# Designing a minibinder against FabZ, step by step

FabZ, or 3-hydroxyacyl-[acyl-carrier-protein] dehydratase, is an enzyme of bacterial fatty acid synthesis. The site combines a strand, a helix and surrounding loops, and the 63-residue binder meets it with an extended N-terminal loop and two helices. Every structure and binding effect here is computed rather than measured.

Target sequence: MASDQDALDPRAVLDHLPHRFPFLLVDRVQEVVIDERIVATKNVSFNEPYFEGHFPGDPVMPGVLQVEALAQAAVILASVSKDVQWEAGGGVLLMGLDKVRFRRKVVPGDVLRLEVEVARVRGPTWRVRGQASVEGEKAAEATILAAFTEPAG

Starting binder: SWELELKVKNMKIPAPNPYAYVLHRLKYALEEFIEESDDPEKIKHAEFELKAAEKWIKRYENQ

Co-folded model of the target and the binder:
């Protein structure tokens, strides 16, 4: 029976995003509250493609990929909330990005917590706030504007 | 410190597949930041981020 936790089976992430290796940056969805918020995680390991050549002895996850991870979490939230499948002719279109901040390094061994919440709704358009953190310390932030596209017929 | 704040322009980007949108927007914002900033340490950080964005965009476009 579905519960107020609204956690997804980890493999269910694949049903809500088209991203596959190496572009998929969400490992687990811990909570989805329909039309309101999502909490997801990304385990950061040494064996990630974005560490290649950067830098021997000093691997740092780029903040741009943390924002990409927040966008992926936002798409999952929208997909689950509107019962939209990528392959069904409808979807989520990212339309804007604002208030992007990087605050601290994220390194192998960290678990990146991805929190996205709906801040404003105007018709099919959502403005969401995203925050990526490690052990309660902010690492990246972004505001994302997303719109739902209706399934073709 | 590692802090960096980007000003992202309000631009229409053709409806790309979801792989590229965020990275393209951030690429342009980082280029502008590097051009306009006078803080060497922030420029170094932004250049790291820009290289990462460009590499990921190319990987994305070459699949």
């Amino acid at each position: 029976m579905a519960s107020d936790q609204d956690a997804l089976d980890p493999r269910a992430v694949l049903d809500h995003l088209p991203h596959r290796f190496p572009f998929l940056l969400v490992d687990r969805v811990q909570e989805v509250v329909i039309d309101e918020r999502i909490v997801a995680t990304k385990n950061v390991s040494f064996n990630e493609p974005y560490f290649e050549g950067h830098f021997p002895g000093d691997p740092v996850m780029p903040g741009v990929l943390q924002v990409e991870a927040l966008a992926q979490a936002a798409v999952i939230l929208a997909s689950v909330s509107k019962d939209v499948q990528w392959e069904a002719g409808g979807g989520v279109l990212l339309m804007g990005l604002d208030k992007v901040r990087f605050r601290r390094k994220v390194v192998p061994g960290d678990v990146l917590r991805l929190e996205v919440e709906v801040a404003r709704v105007r018709g099919p358009t959502w403005r969401v706030r995203g925050q990526a953190s490690v052990e309660g310390e902010k690492a990246a932030e972004a505001t994302i504007l997303a719109a739902f596209t209706e399934p073709a017929g | 410190s590692w802090e960096l704040e980007l000003k992202v322009k309000n631009m229409k980007i053709p409806a790309p597949n979801p792989y590229a949108y965020v990275l393209h927007r951030l690429k342009y914002a980082l280029e502008e930041f590097i051009e306009e900033s006078d803080d060497p340490e922030k420029i170094k950080h932004a250049e790291f981020e820009l290289k990462a964005a460009e590499k990921w965009i190319k990987r994305y476009e070459n699949q």

Each step makes substitutions in the incumbent, the best design so far. They come in groups, so none can take sole credit or blame. Target residues are marked "FabZ" or "target"; all others are the binder's.

## Helix 2 and the target helix

Step 1. Does L6Y, V8F and E49A change the binder's hold? Loop residues Leu6 and Val8 touch FabZ Val100, while Glu49 in helix 2 hydrogen-bonds to the backbone of FabZ Gly63 and Val64.

Result: Yes, the predicted hold is far weaker, with no reliable pose. Alanine cannot make those bonds, and the aromatics may crowd the loop.

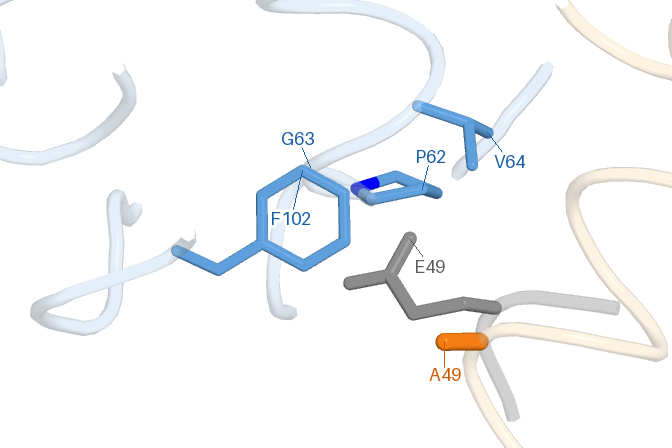
E49A, overlaid on the earlier pose near FabZ Gly63 and Val64, with the old side chain gray, the new orange and target residues blue. Here and below, any dashes link polar atoms that lie close in one sampled model; a bond that most other predictions lack is treated as absent in the text.

Step 2. Would Y21L, E49L and A52L give a better binder? Tyr21 in helix 1 bonds to the backbone of FabZ Met95 and Gly96; Glu49 and Ala52 touch FabZ Pro62.

Result: No, a far worse one is predicted, and its placement is uncertain. Leucine may leave backbone groups without hydrogen-bond partners.

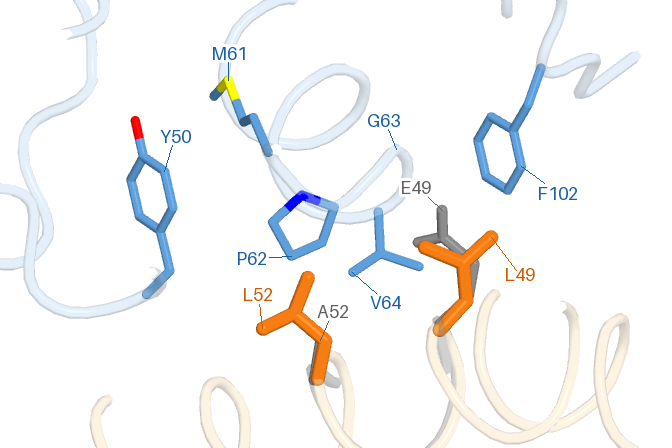
E49L and A52L, overlaid on the earlier pose near FabZ Pro62 and Val64.

## Helix 1 and its neighbours

Step 3. Are Y21F, V22L and R25F likely to be harmful? Tyr21 lies against FabZ Leu94 to Gly96, Val22 meets FabZ Val67 and Glu68, and Arg25 grazes the target strand.

Result: No, likely neutral in the model. Leu22 reaches FabZ Leu94 and Leu97, and Phe25 covers the strand, perhaps offsetting the lost tyrosine bonds.

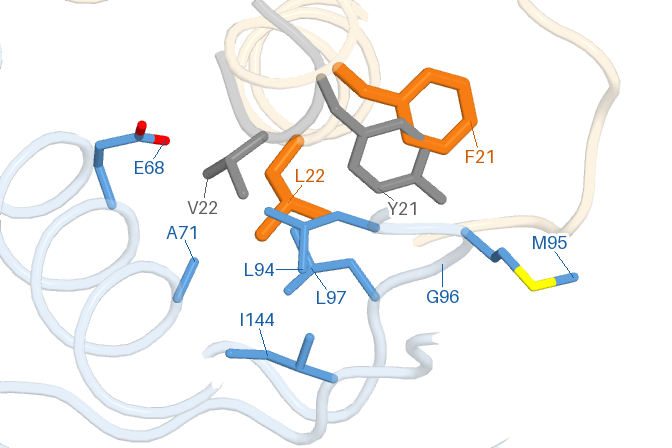
V22L and Y21F beside FabZ Leu94, Met95 and Leu97.

Step 4. Before we order Y19F, H45F and E49D, do they hurt? Tyr19 touches FabZ Pro18 and His19; His45 and Glu49 touch FabZ Phe102.

Result: Yes, predicted binding suffers. Both phenylalanines retain the old contacts. Asp49 keeps the backbone bonds but loses FabZ Phe102, suggesting that length matters.

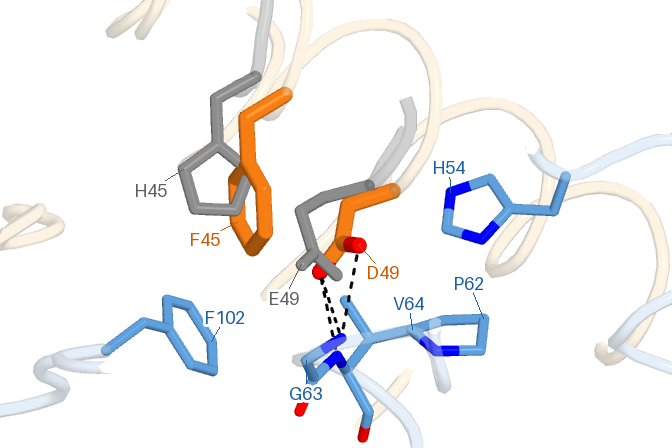
E49D and H45F near FabZ Gly63, Val64 and Phe102.

Step 5. How do E5D, Y19F and V22L affect recognition? Glu5 forms a salt bridge with FabZ Arg101, Tyr19 meets FabZ Pro18 and His19, and Val22 rests on the target helix.

Result: Predicted recognition improves, and all three carry forward. Asp5 pairs with FabZ Arg103, Phe19 keeps only FabZ Pro18, and Leu22 settles against FabZ Leu94 and Leu97. That hydrophobic fit may help, although V22L brought no net gain in step 3.

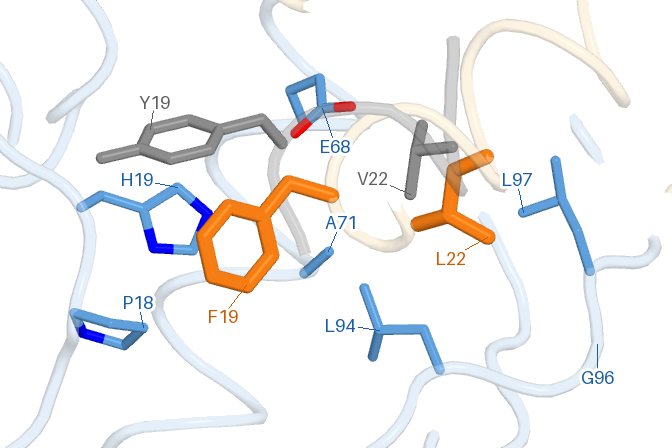
V22L and Y19F near FabZ Pro18, Leu94 and Leu97.

## Helix 2 and the N-terminal loop

Step 6. Does swapping in F48M, E49Q and A53T alter the hold? Phe48 nestles among FabZ His54, Phe55, Val60 and Pro62; Glu49 and Ala53 touch FabZ Val64.

Result: Yes, the modelled hold weakens. Met48 keeps only FabZ Phe55, and Thr53 makes little contact. Gln49 preserves the backbone bonds but lacks the negative charge that probably suits the start of a helix.

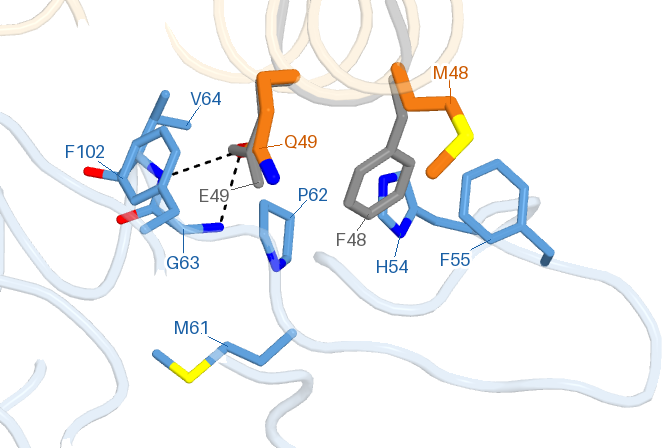
E49Q and F48M beside FabZ Phe55, Gly63 and Val64.

Step 7. Would ordering W2F, L4I and K51E get us a better binder? Trp2 spans FabZ Val60 and Arg103 to Lys105, Leu4 pairs backbones with FabZ Phe102, and Lys51 brushes FabZ His54.

Result: No, a worse one is expected. Ile4 and Glu51 change little, but Phe2 loses FabZ Val60 and Arg103, probably because its ring is smaller.

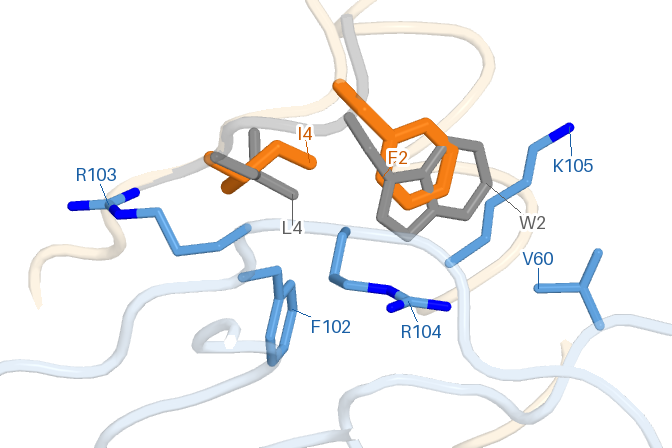
W2F and L4I near FabZ Val60, Phe102 and Arg103.

## Both helices and the flanking loops

Step 8. Are L22I, R25P and R59G likely to do harm? Leu22 contacts FabZ Leu94 and Leu97, Arg25 skims the strand, and Arg59 rests on FabZ Phe23.

Result: Yes, harm is predicted. Ile22 adds contacts and Pro25 meets FabZ Leu97, but Tyr21 loses FabZ Met95. Proline and glycine may destabilise their helices.

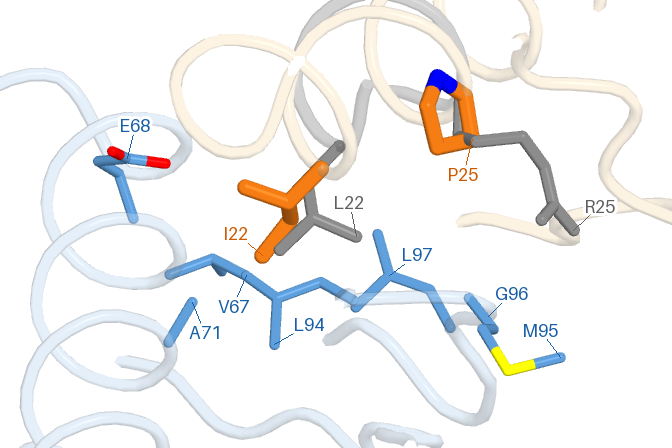
L22I and R25P near FabZ Val67, Leu94 and Leu97.

Step 9. Would F19L, L30Y and F48L hurt binding? Phe19 touches FabZ Pro18, Leu30 hardly reaches FabZ Val64, and Phe48 fills the patch around FabZ Phe55.

Result: Yes, predicted binding suffers badly. Leu19 shifts to FabZ His19 and Tyr30 reaches FabZ Val64. Like methionine, Leu48 keeps only FabZ Phe55, suggesting this patch favors a broad ring.

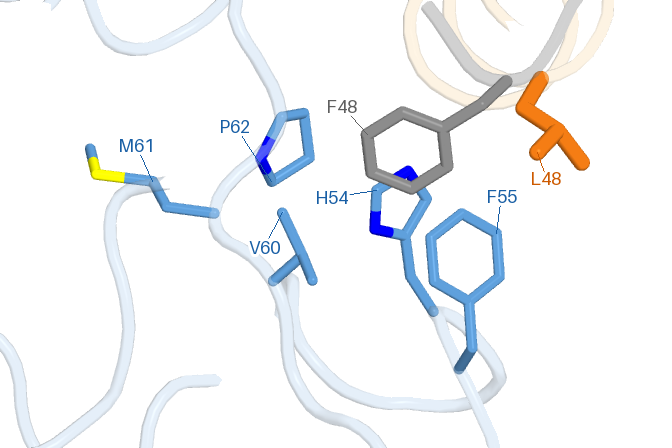
F48L among FabZ His54, Phe55, Val60 and Pro62.

Step 10. What do L4R, L23F and L30E do to recognition? Leu4 lies on FabZ Phe102, Leu23 touches FabZ Val64 and Glu68, and Leu30 sits at the margin.

Result: Computed recognition falls sharply, leaving no dependable pose. Replacing leucines with charges could disturb either the interface or the fold.

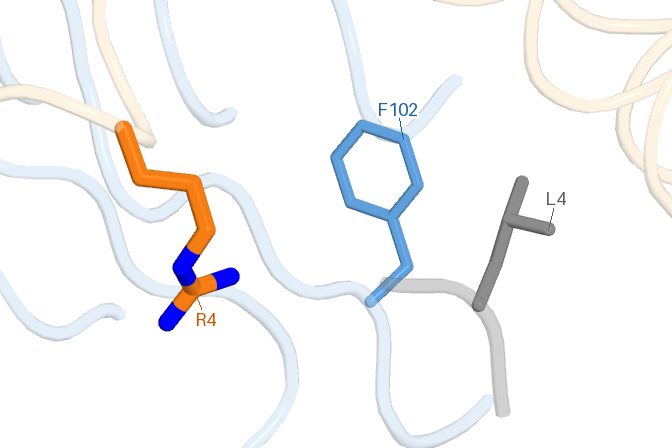
L4R, overlaid on the earlier pose beside FabZ Phe102.

Step 11. With F19N, E49Y and W56H, does the binder hold differently? Phe19 meets FabZ Pro18, Glu49 caps the target helix, and Trp56 contacts FabZ Pro22, Phe23, Pro49, Tyr50 and Leu65.

Result: Yes, it is predicted to hold far less well, and no convincing pose emerges. Tyrosine is probably too bulky to replace the glutamate cap.

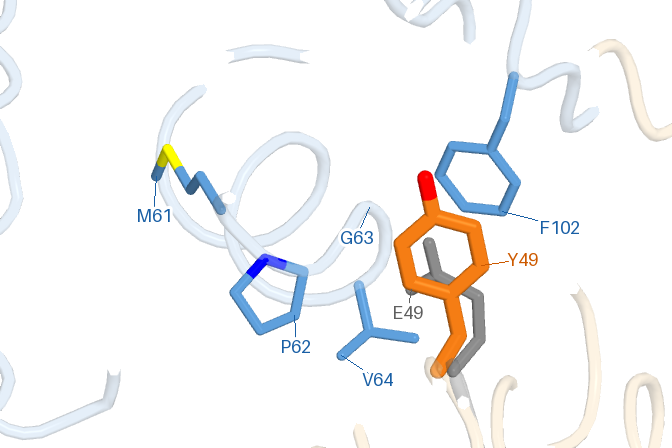
E49Y near FabZ Pro62, Gly63 and Val64.

Step 12. Would V8L, F19M and R25P make a better binder? Val8 touches FabZ Leu97 and Val100, Phe19 touches FabZ Pro18, and Arg25 barely engages.

Result: No, the prediction is worse. Leu8 adds FabZ Asp98 and Met19 moves to FabZ His19 and Phe23, while Pro25 has no stable contact. Tyr21 again loses FabZ Met95, hinting that proline distorts helix 1.

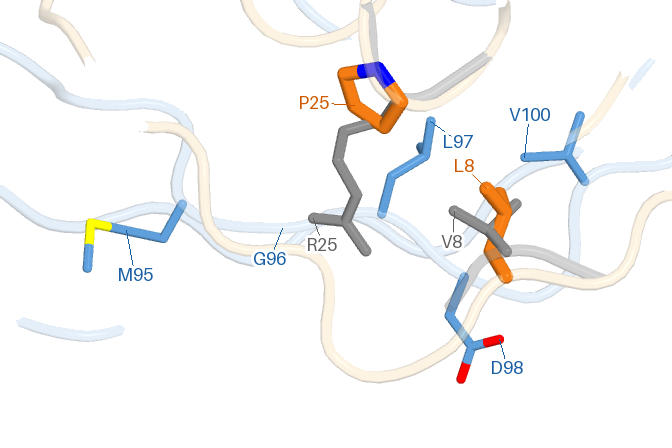
V8L and R25P beside FabZ Met95, Leu97 and Val100.

Step 13. Is harm likely from E49H, A52Q and Q63M? Glu49 bonds to FabZ Gly63 and Val64, Ala52 touches FabZ Pro62, and terminal Gln63 touches FabZ Phe23.

Result: Yes, the predicted harm is large. Met63 keeps its contact and Gln52 gains a bond to FabZ His54, but His49 loses FabZ Val64, probably weakening the cap.

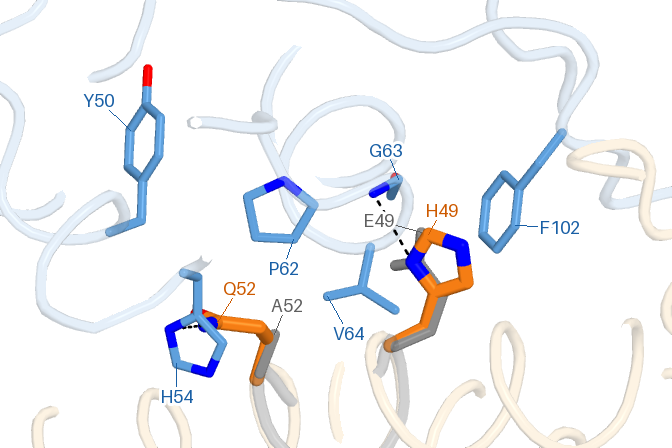
E49H and A52Q near FabZ His54, Gly63 and Val64.

## Around the target's Leu94 and Glu68

Step 14. Before L4F, P18M and F19H go on the order sheet, do they hurt? Leu4 contacts FabZ Phe102, Pro18 grazes FabZ Leu93, and Phe19 meets FabZ Pro18.

Result: Yes, modelled binding suffers greatly. Phe4 keeps its pairing, Met18 spreads along the target helix, and His19 bonds to FabZ Glu68. These contacts do not explain the decline.

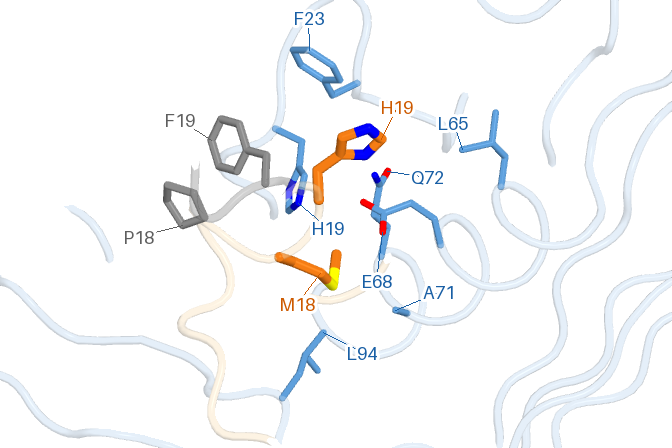
P18M and F19H near FabZ Glu68, Ala71 and Leu94, with the old binder overlaid on the new pose.

Step 15. How does recognition respond to Y21Q, R25W and W56R? Tyr21 bonds to the backbone of FabZ Met95, Arg25 hovers near the strand, and Trp56 lies between FabZ Phe23 and Leu65.

Result: Predicted recognition improves, making this the incumbent. Gln21 lets go, but Trp25 covers FabZ Leu94 to Leu97. Arg56 forms a salt bridge with FabZ Glu68 and bonds to the backbone of FabZ Pro22 and Phe23, so this pocket seems to welcome a positive charge. Phe19 also shifts onto the target helix.

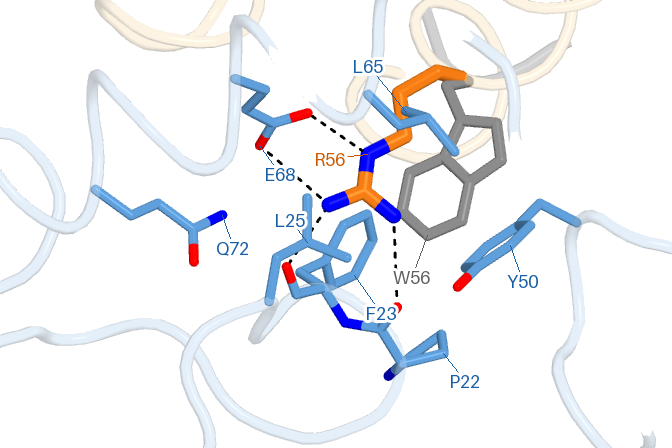
W56R beside FabZ Pro22, Phe23 and Glu68.

Step 16. Does the hold change with D5E, F19Y and R56W? Asp5 pairs with FabZ Arg103, Phe19 lies among FabZ Ala71, Val75 and Leu94, and Arg56 bridges to FabZ Glu68.

Result: Yes, the predicted hold loosens. Glu5 returns to FabZ Arg101, Tyr19 leaves the hydrophobic patch, and Trp56 lacks arginine's polar bonds. The last two changes plausibly contribute.

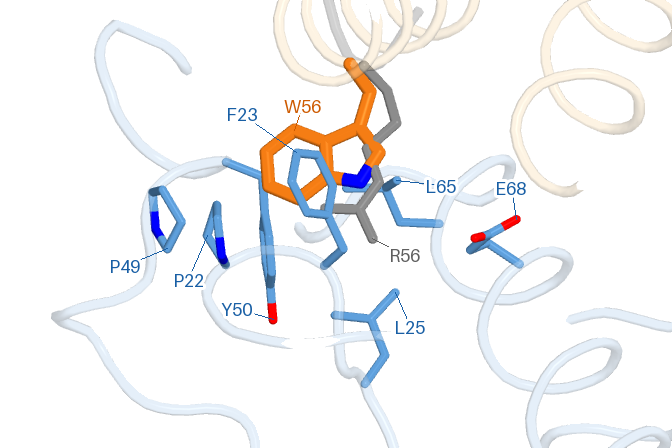
R56W near FabZ Phe23, Leu65 and Glu68.

## The target strand and the helix tip

Step 17. Would L6V, P18M and A52E buy a better binder? Leu6 touches FabZ Val100 and Phe102, Pro18 lies along FabZ Val92 to Leu94, and Ala52 meets FabZ Pro62.

Result: No, an equivalent one is predicted, so the incumbent stays. Val6 keeps its backbone bond but loses FabZ Phe102, Met18 adds FabZ Val75, and Glu52 retains its contact. Gains and losses may cancel.

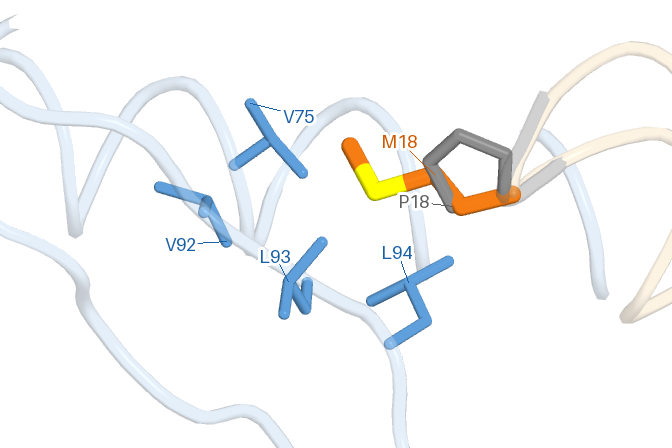
P18M beside FabZ Val75, Val92, Leu93 and Leu94.

Step 18. Are W2F, E49L and R59P likely to be harmful? Trp2 reaches across to FabZ Val60, Glu49 caps the target helix, and Arg59 touches FabZ Pro22 and Phe23.

Result: Yes, severely so in the model. Phe2 again covers less surface, Leu49 cannot make the backbone bonds, and Pro59 loses FabZ Pro22 and may bend helix 2.

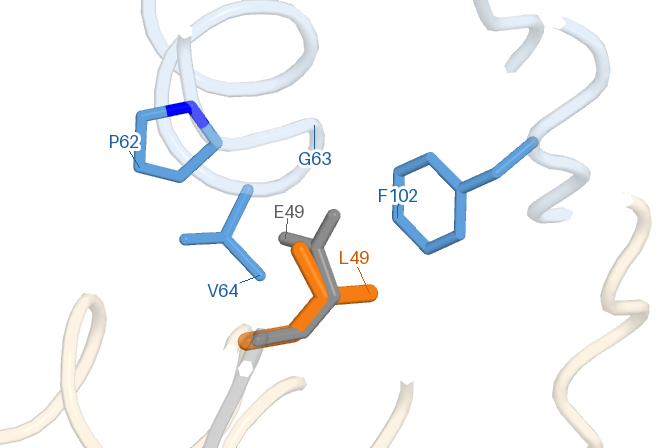
E49L near FabZ Gly63, Val64 and Phe102.

## What FabZ wants from a binder

The best design comes from step 15 and carries E5D, Y19F, Y21Q, V22L, R25W and W56R. It is predicted to bind far better than the start, with a confidently modelled interface.

Final binder: SWELDLKVKNMKIPAPNPFAQLLHWLKYALEEFIEESDDPEKIKHAEFELKAAEKRIKRYENQ

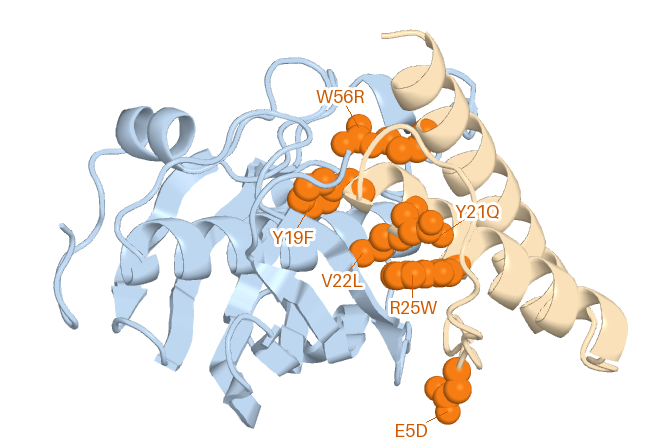
The final complex, with FabZ pale blue, the binder pale orange and changed side chains as orange spheres.

The predictions favor glutamate at binder position 49, capping the helix at FabZ Gly63 and Val64; every group that replaced it fared worse. They also favor broad aromatics at 2 and 48, an acid at 5, and backbone pairing from 4 and 6 to FabZ Phe102 and Val100.

Along helix 1, they favor hydrophobic Phe19, Leu22, Trp25 and Leu26 against the target's helix and strand, while Tyr21 appears dispensable alongside Trp25 and Arg56. At 56, they favor arginine reaching FabZ Glu68.

Although no substitution was tested alone, the predictions argue against smaller side chains at 2, non-aromatic ones at 48, and new prolines within either helix. Extra contacts alone do not guarantee better predicted binding.